User: The target is a putative restriction endonuclease domain-containing protein from Chloroflexota.

Target sequence: MTLEKLIDVETFEQIAAQPENRDRRLELIDGEIVEKAMPTEQHGLYGGNLYVALAAFAHPRKLGRVTIETRYRSPDDPHNALIPDISFSSAKRPLVAQGSVSGFPDLVVEVQSPDDSLKALREKIRYYLKNGTHMGLLILSDKRLIEVYTPRIELILTEKDTLTGGDVLPGFEIPVAAVFADPLADTAE

Starting binder: MTEPEKNLQIELEILSEFPEELKGEKEPYEIVQFIDKKGNPRAFLAIKKDTEEHGKELIEEFHKLAK

Co-folded model of the target and the binder:
């Protein structure tokens, strides 16, 4: 038996708010509920390195909120509600205490995990850009590359490069190598 | 023209070979490499293969997003 009825975001939010689901990392992707895979320690380390840099820059300057694992939806697309690994949203936006945030963040970050479809991650980032996000980052853990997406360009940065915040976070910089740093391995070898 | 723009001169080089570190990642895109003034390779730019160049604009976009 197939139960392939497209779930809209209103119904999805009711399902996600149920007690048995509130601790689950659920997304709505094209009308289907999908659970995000558990992140590995490496995923957490690389994402954490970038989160700390972003928050250390943005929060004292009151530029906006850098958050993790926050669910977002478009006001105009009833069949998608997505969770970037890291988000930055400008200070103009109120803090939302219940349900998904209406309106995608200005910056999204996706960190590659083992067994991720990179095609799917790139499609997710392009979806964000099409729906109001200004800049997307794909952290490629295996190759130690950062793909930078804007509406105008797609760059691929190596560990010889420094990422900047572009127009989204003017003045923000982080060496690509710092995103991939393991603080316990910097004196090894 | 000021001193900050002299610190990093970037040129574009269309690669004849798909870089090893990018194999399987960005096909069917054309990969362009930014080269600094000393000839050192820098970031890559992925361009859809049917897209032609606006070299100055691409360098300007690079400088917005990377160093």
């Amino acid at each position: 038996m197939t139960l392939e009825k497209l779930i809209d975001v209103e119904t999805f939010e009711q399902i996600a708010a149920q007690p048995e689901n509130r601790d689950r990392r659920l997304e709505l992707i094209d009308g289907e509920i999908v659970e995000k895979a558990m992140p590995t320690e490496q995923h957490g380390l690389y994402g954490g390195n970038l989160y700390v840099a972003l928050a250390a820059f943005a929060h004292p300057r009151k530029l906006g909120r850098v958050t993790i694992e926050t669910r977002y939806r478009s006001p105009d697309d009833p069949h998608n509600a997505l969770i970037p690994d890291i988000s930055f949203s400008s200070a103009k936006r109120p803090l939302v205490a219940q349900g998904s945030v209406s309106g995608f963040p200005d910056l999204v970050v996706e960190v590659q995990s083992p067994d991720d479809s990179l095609k799917a991650l790139r499609e997710k980032i392009r979806y964000y850009l099409k729906n109001g996000t200004h800049m997307g980052l794909l952290i490629l853990s295996d190759k130690r590359l950062i793909e930078v997406y804007t509406p105008r360009i797609e760059l691929i940065l190596t560990e010889k490069d420094t990422l900047t915040g572009g127009d989204v976070l003017p003045g923000f910089e982080i060496p690509v190598a710092a995103v991939f740093a393991d603080p316990l391995a910097d004196t090894a070898e | 023209m000021t001193e900050p723009e002299k610190n990093l001169q970037i040129e574009l080089e269309i690669l004849s070979e798909f870089p090893e570190e990018l194999k399987g990642e960005k096909e069917p895109y054309e990969i362009v490499q930014f080269i600094d003034k000393k000839g050192n390779p820098r970031a890559f730019l992925a361009i859809k293969k049917d897209t032609e160049e606006h070299g100055k604009e691409l360098i300007e976009e690079f400088h917005k997003l990377a160093k």

Advisor: The structures here are modeled, so every effect on binding is a prediction rather than a measurement.

User: The binder's Pro41, in strand 2, has no assignable contacts, since the starting design has no reliable pose. Rate Pro41 to Ala: helps, hurts, or neutral?

Advisor: Neutral, as predicted. The placement stays uncertain, and the starting design remains the incumbent, the best so far.

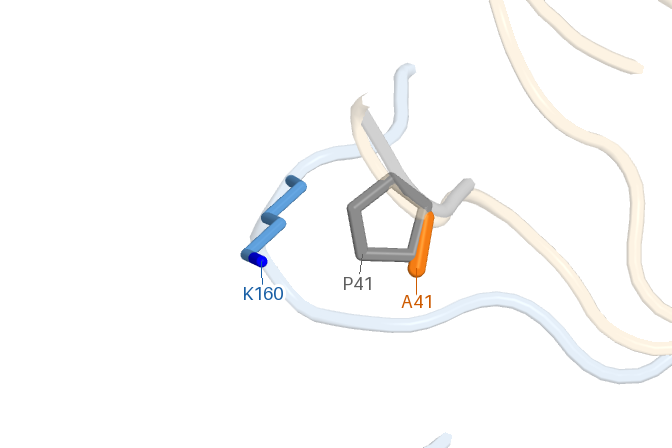
Pro41 to Ala near the target's Lys160, with the old side chain gray, the new one orange and target residues blue. These views use one predicted model apiece and draw its polar contacts as dashes; the text counts only contacts that most of the models share.

User: Lys67, on the binder's tail, also has no known partners. Is binding gained or reduced with Lys67 to Arg?

Advisor: Neither; predicted binding is about unchanged. The swap keeps the positive charge and leaves the pose unresolved.

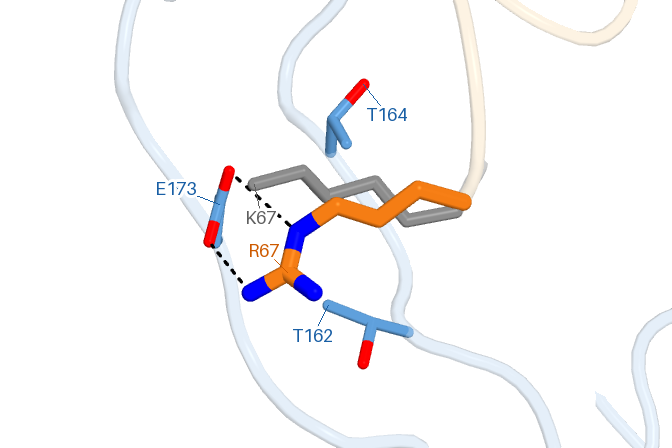
Lys67 to Arg, with the target's Thr162, Thr164 and Glu173.

User: Suppose Tyr29 to Ser were present, in strand 1, where contacts are likewise unknown. Would this become a poorer binder?

Advisor: No, it is predicted to be about as good as before. Ser29 makes no consistent contact with the target, and the incumbent stays.

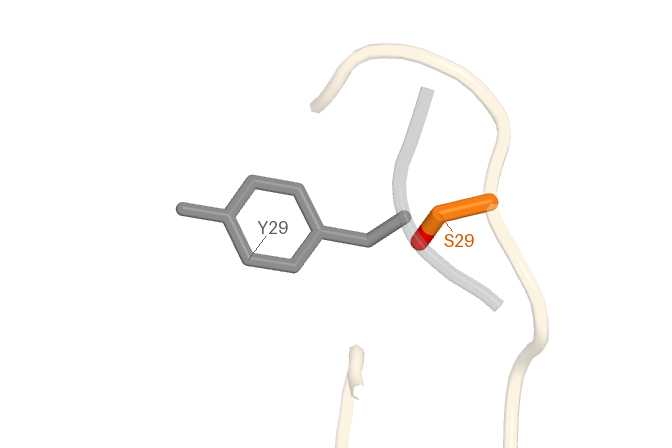
Tyr29 to Ser, with the old binder overlaid on the new pose.

User: Take Ser16 to Ala in helix 1, Asn40 to Val in strand 2 and Lys56 to Glu in helix 2, none with known contacts. Rate the set: helps, hurts, or neutral?

Advisor: It helps greatly in the prediction and becomes the incumbent, now with a credible pose. None of the new residues holds a contact with the target. Alanine suits helices and valine suits strands, so the binder's fold may be steadier, but no single swap can take the credit.

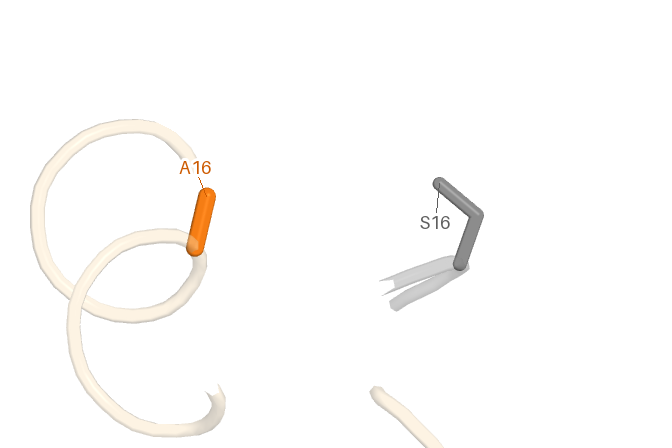
Ser16 to Ala, with the old binder overlaid on the new pose.

User: Ile35, in strand 1, has no lasting contact with the target. Is binding gained or reduced with Ile35 to Thr?

Advisor: Sharply reduced, by prediction, so Ile35 stays. The design loses its reliable pose. Contacts don't explain this; perhaps this version of the fold depends on the more hydrophobic side chain.

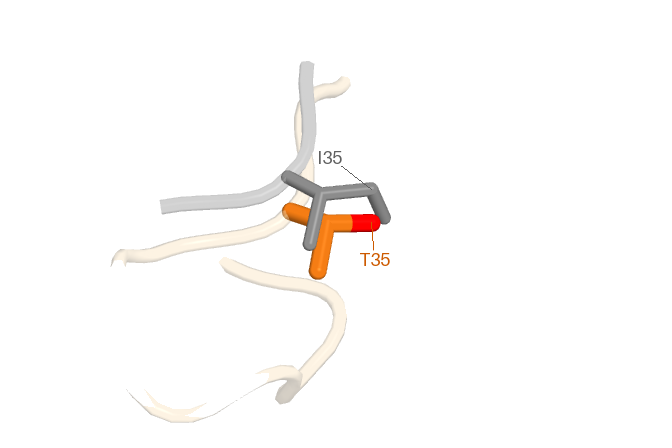
Ile35 to Thr, with no target residue close enough to show.

User: Gly55, in helix 2, makes no regular contact either. Suppose Gly55 to Leu were present. Would this become a poorer binder?

Advisor: Yes, a much poorer one in the model, and the swap is dropped. The pose becomes uncertain, possibly because leucine crowds the binder's own structure where glycine fits.

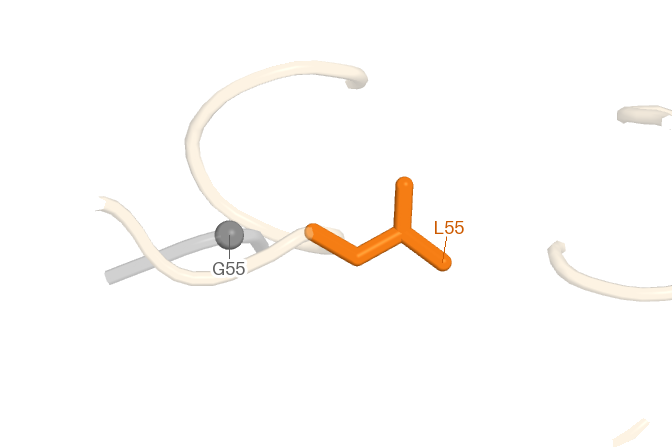
Gly55 to Leu, with no target residue close enough to show.

User: Ile14, in helix 1, rests against the target's Ile156. Rate Ile14 to Lys: helps, hurts, or neutral?

Advisor: It is predicted to hurt badly, so Ile14 stays. No dependable pose remains. A charged side chain is probably a poor partner for that hydrophobic spot, and the target's nearby Arg122 may repel it.

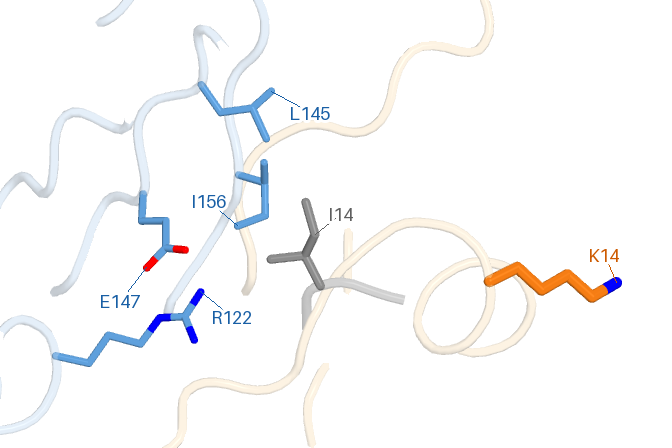
Ile14 to Lys, overlaid on the earlier pose, with the target's Arg122, Leu145, Glu147 and Ile156.

User: Ile47, in strand 2, only grazes the target's Arg152. Is binding gained or reduced with Ile47 to Lys?

Advisor: Gained, by a large predicted margin, and this becomes the incumbent. Lys47 still only grazes Arg152, but contacts shift elsewhere. The binder's Ile10, Glu11 and Ile14 gain packing on the target's Leu145, Ile156 and Lys143, respectively. The binder's Arg42 loses a hydrogen bond to the target's Ile156 backbone, and its Glu61 and Leu65 lose packing on the target's Arg152 and Leu155. The benefit seems indirect, perhaps from better seating of helix 1.

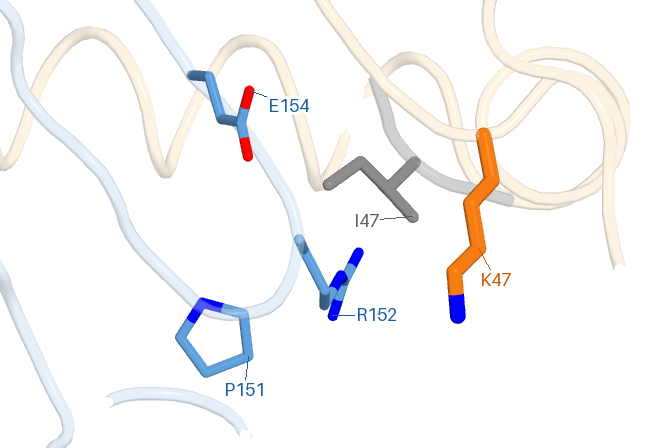
Ile47 to Lys, with the target's Pro151, Arg152 and Glu154.

User: Leu58, in helix 2, lies against the target's Arg152 and Ile153. Suppose Leu58 to Trp were present. Would this become a poorer binder?

Advisor: Yes, a poorer one by prediction, so Leu58 stays. Trp58 keeps both partners, but its bulk seems to shift the binder. The binder's Lys47 gains packing and a backbone hydrogen bond with Arg152, yet comes near the target's like-charged Arg126. The binder's Ile14 loses the target's Lys143 and Leu145, and its Glu61 loses a hydrogen bond to the target's Thr150.

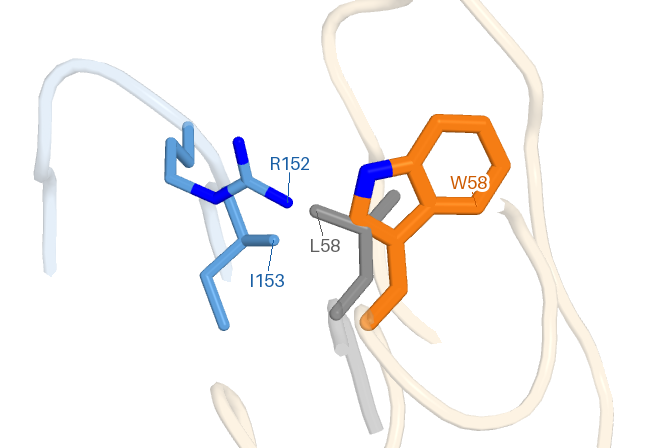
Leu58 to Trp, with the target's Arg152 and Ile153.

User: Thr51, in helix 2, has no stable contact with the target. Rate Thr51 to Ile: helps, hurts, or neutral?

Advisor: Neutral in the model, and the incumbent stands. Ile51 finds no partner either, so its extra hydrophobic surface probably goes unused.

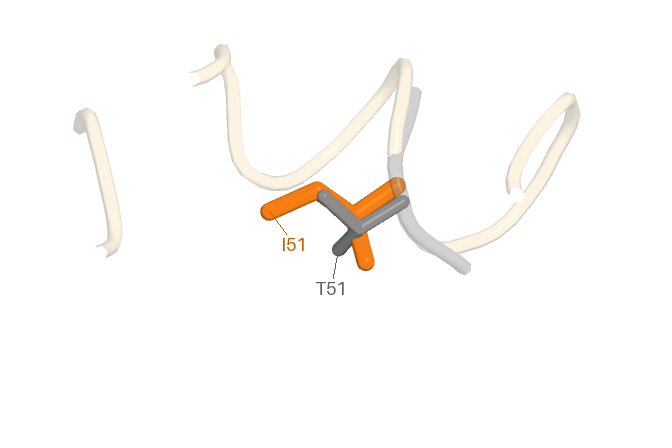
Thr51 to Ile, with no target residue close enough to show.

User: Ile35 still has no lasting target contact in the incumbent carrying Lys47. Is binding gained or reduced with Ile35 to Thr here?

Advisor: Neither; predicted binding is about the same, and Ile35 stays. Thr35 makes no contact, but this time the pose survives. The stronger design may absorb a disturbance that the earlier one could not.

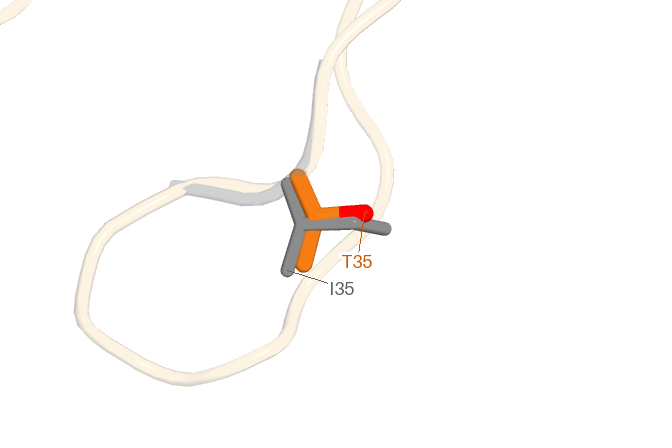
Ile35 to Thr, with no target residue close enough to show.

User: In strand 2, Ala43 brushes the target's Leu155 and Lys47 its Arg152. Leu65, in helix 2, nestles among the target's Met135, Val148, Thr150 and Ile153, with backbone hydrogen bonds to Thr164. Suppose Ala43 to Met, Lys47 to Met and Leu65 to Tyr were present. Would this become a poorer binder?

Advisor: Yes, far poorer as modeled, and the set is dropped. Met43 still brushes Leu155, while Met47 has no regular contact. Tyr65 keeps the backbone bonds but trades Ile153 for the target's Leu155 and Gly166. The binder's Lys64 gains packing on the target's Asp167, while its Glu3 and Glu61 lose their contacts with the target's Lys160 and Thr150. Giving up Lys47 or crowding the pocket could be responsible, but the swaps can't be separated.

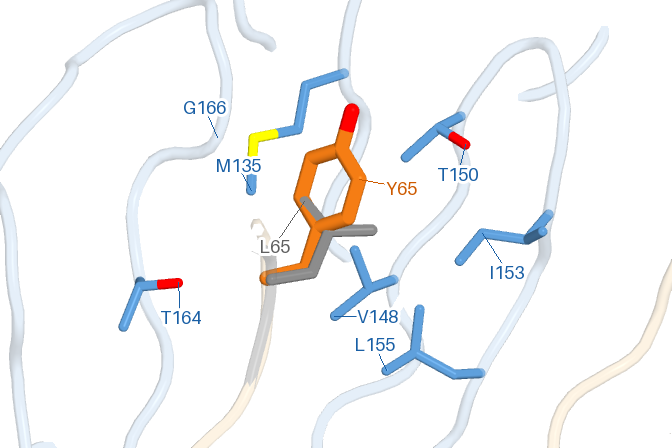
Leu65 to Tyr, with the target's Met135, Val148, Thr150, Ile153, Leu155, Thr164 and Gly166.

User: Pro19, in helix 1, keeps no contact with the target. Rate Pro19 to Ala: helps, hurts, or neutral?

Advisor: It is predicted to help and becomes the incumbent. Ala19 makes no contact itself, but the neighboring Phe18 gains packing on the target's Ile156, while the binder's Ile14 loses the target's Lys143 and Leu145. Proline lacks the backbone hydrogen that a helix uses for bonding, so alanine may regularize helix 1 and position Phe18 better.

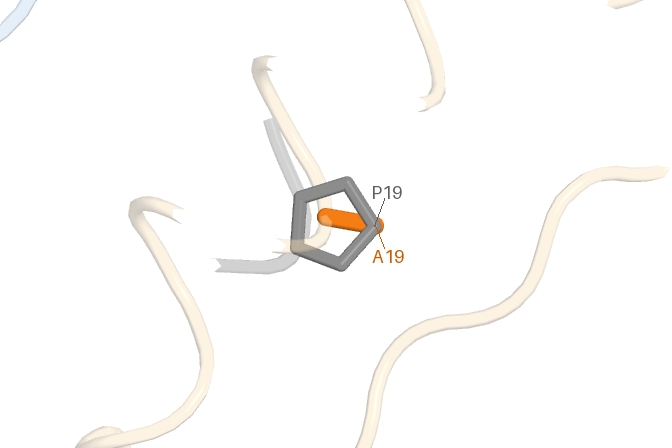
Pro19 to Ala, with no target residue close enough to show.

User: Glu57, in helix 2, forms a salt bridge with the target's Arg152. Is binding gained or reduced with Glu57 to His?

Advisor: Neither; the prediction hardly moves, and Glu57 stays. His57 loses the bridge and gains nothing. The binder's Glu61 also pairs with Arg152, which may make this bridge dispensable.

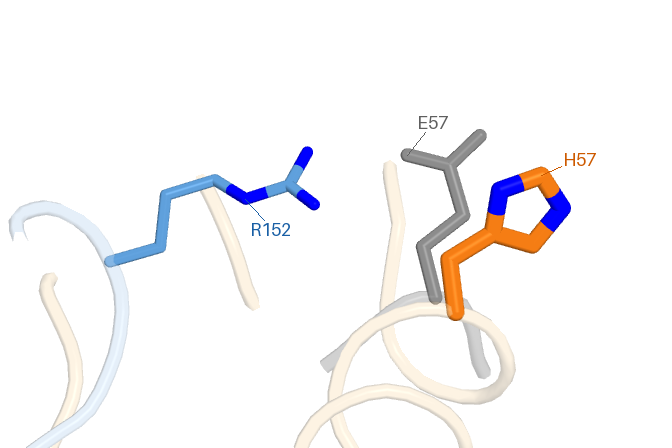
Glu57 to His, with the target's Arg152.

User: Phe44, in strand 2, leans on the target's Ile153. Suppose Phe44 to Tyr were present. Would this become a poorer binder?

Advisor: No, it is expected to be about as good, so the incumbent holds. Tyr44 meets Ile153 too, suggesting that the shared ring does the work.

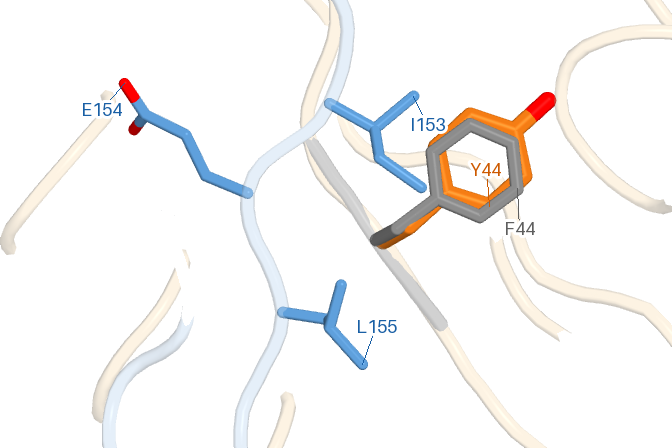
Phe44 to Tyr, with the target's Ile153, Glu154 and Leu155.

User: His63, in helix 2, just skims the target's Thr164. Rate His63 to Tyr: helps, hurts, or neutral?

Advisor: Neutral by prediction, so His63 stays. Tyr63 is equally peripheral, which may explain why little changes, though the binder's Leu65 picks up the target's Leu155.

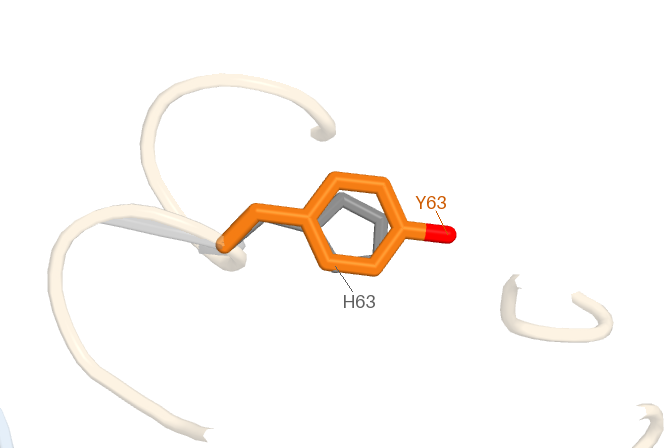
His63 to Tyr, with no target residue close enough to show.

User: Leu15, in helix 1, touches the target's Ile156. In helix 2, Lys64 bonds through its backbone to the target's Thr164 and Gly166 and forms a salt bridge with Asp167, while Leu65 fills its pocket. Is binding gained or reduced with Leu15 to Arg, Lys64 to Gln and Leu65 to Asn?

Advisor: Greatly reduced in the prediction, and the incumbent stands. Arg15 touches the target's Leu155 and Ile156. Gln64 and Asn65 keep their backbone bonds but lose the salt bridge and the pocket packing, respectively. The binder's Phe44 gains the target's Leu155, but its Ile10, Glu11 and Glu17 lose the target's Leu145, Ile156 and Arg122. Polar groups on hydrophobic surfaces are a plausible cause, though no swap is isolated.

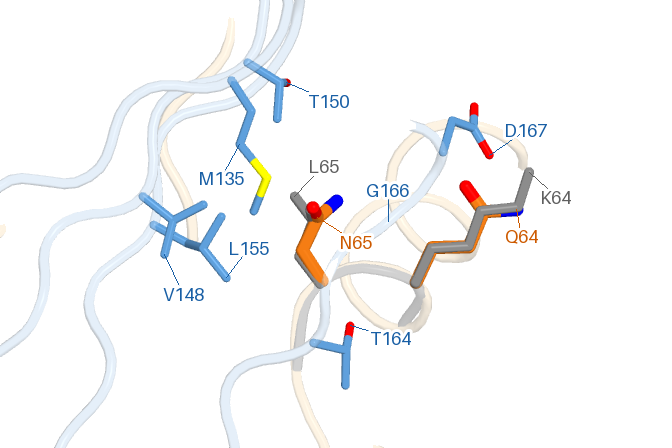
Leu65 to Asn and Lys64 to Gln, with the target's Met135, Val148, Thr150, Leu155, Thr164, Gly166 and Asp167.

User: Which design is best overall, and what does this target want?

Advisor: The best carries Ser16 to Ala, Pro19 to Ala, Asn40 to Val, Ile47 to Lys and Lys56 to Glu. Its modeled interface is confident, and its predicted binding far exceeds the start's.

Final binder: MTEPEKNLQIELEILAEFAEELKGEKEPYEIVQFIDKKGVPRAFLAKKKDTEEHGEELIEEFHKLAK

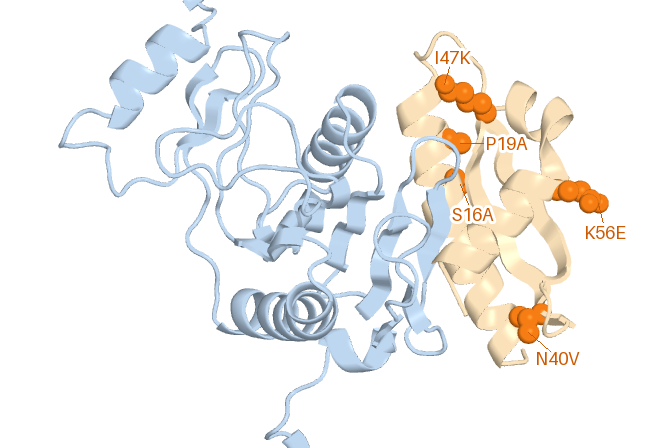
The final complex, with the target pale blue, the binder pale orange and the side chains that differ from the start as orange spheres.

The predictions favor hydrophobic side chains along the target's strands and adjoining loop: the binder's Ile14, Leu15 and Phe18 on Ile156, its Phe44 and Leu58 on Ile153, its Phe62 on Leu155, and its Leu65 in the pocket by Met135 and Val148. Backbone hydrogen bonds join the binder's Leu45 to the target's Glu154, and the binder's last residues to the target's Thr162, Thr164 and Gly166.

Around these, the favored design matches charges. Its Glu17, Glu21, Glu25 and Glu61 meet the target's Arg122, Arg126, Lys130 and Arg152, while its Arg42, Lys64 and Lys67 meet the target's Asp161, Asp167 and Glu173. Many of these contacts go untested individually.

Positions with little or no contact matter too: the predictions prefer Ala19 and Lys47 in the binder. They disfavor lysine at 14, leucine at 55 and tryptophan at 58, and, less certainly, tyrosine or asparagine at 65.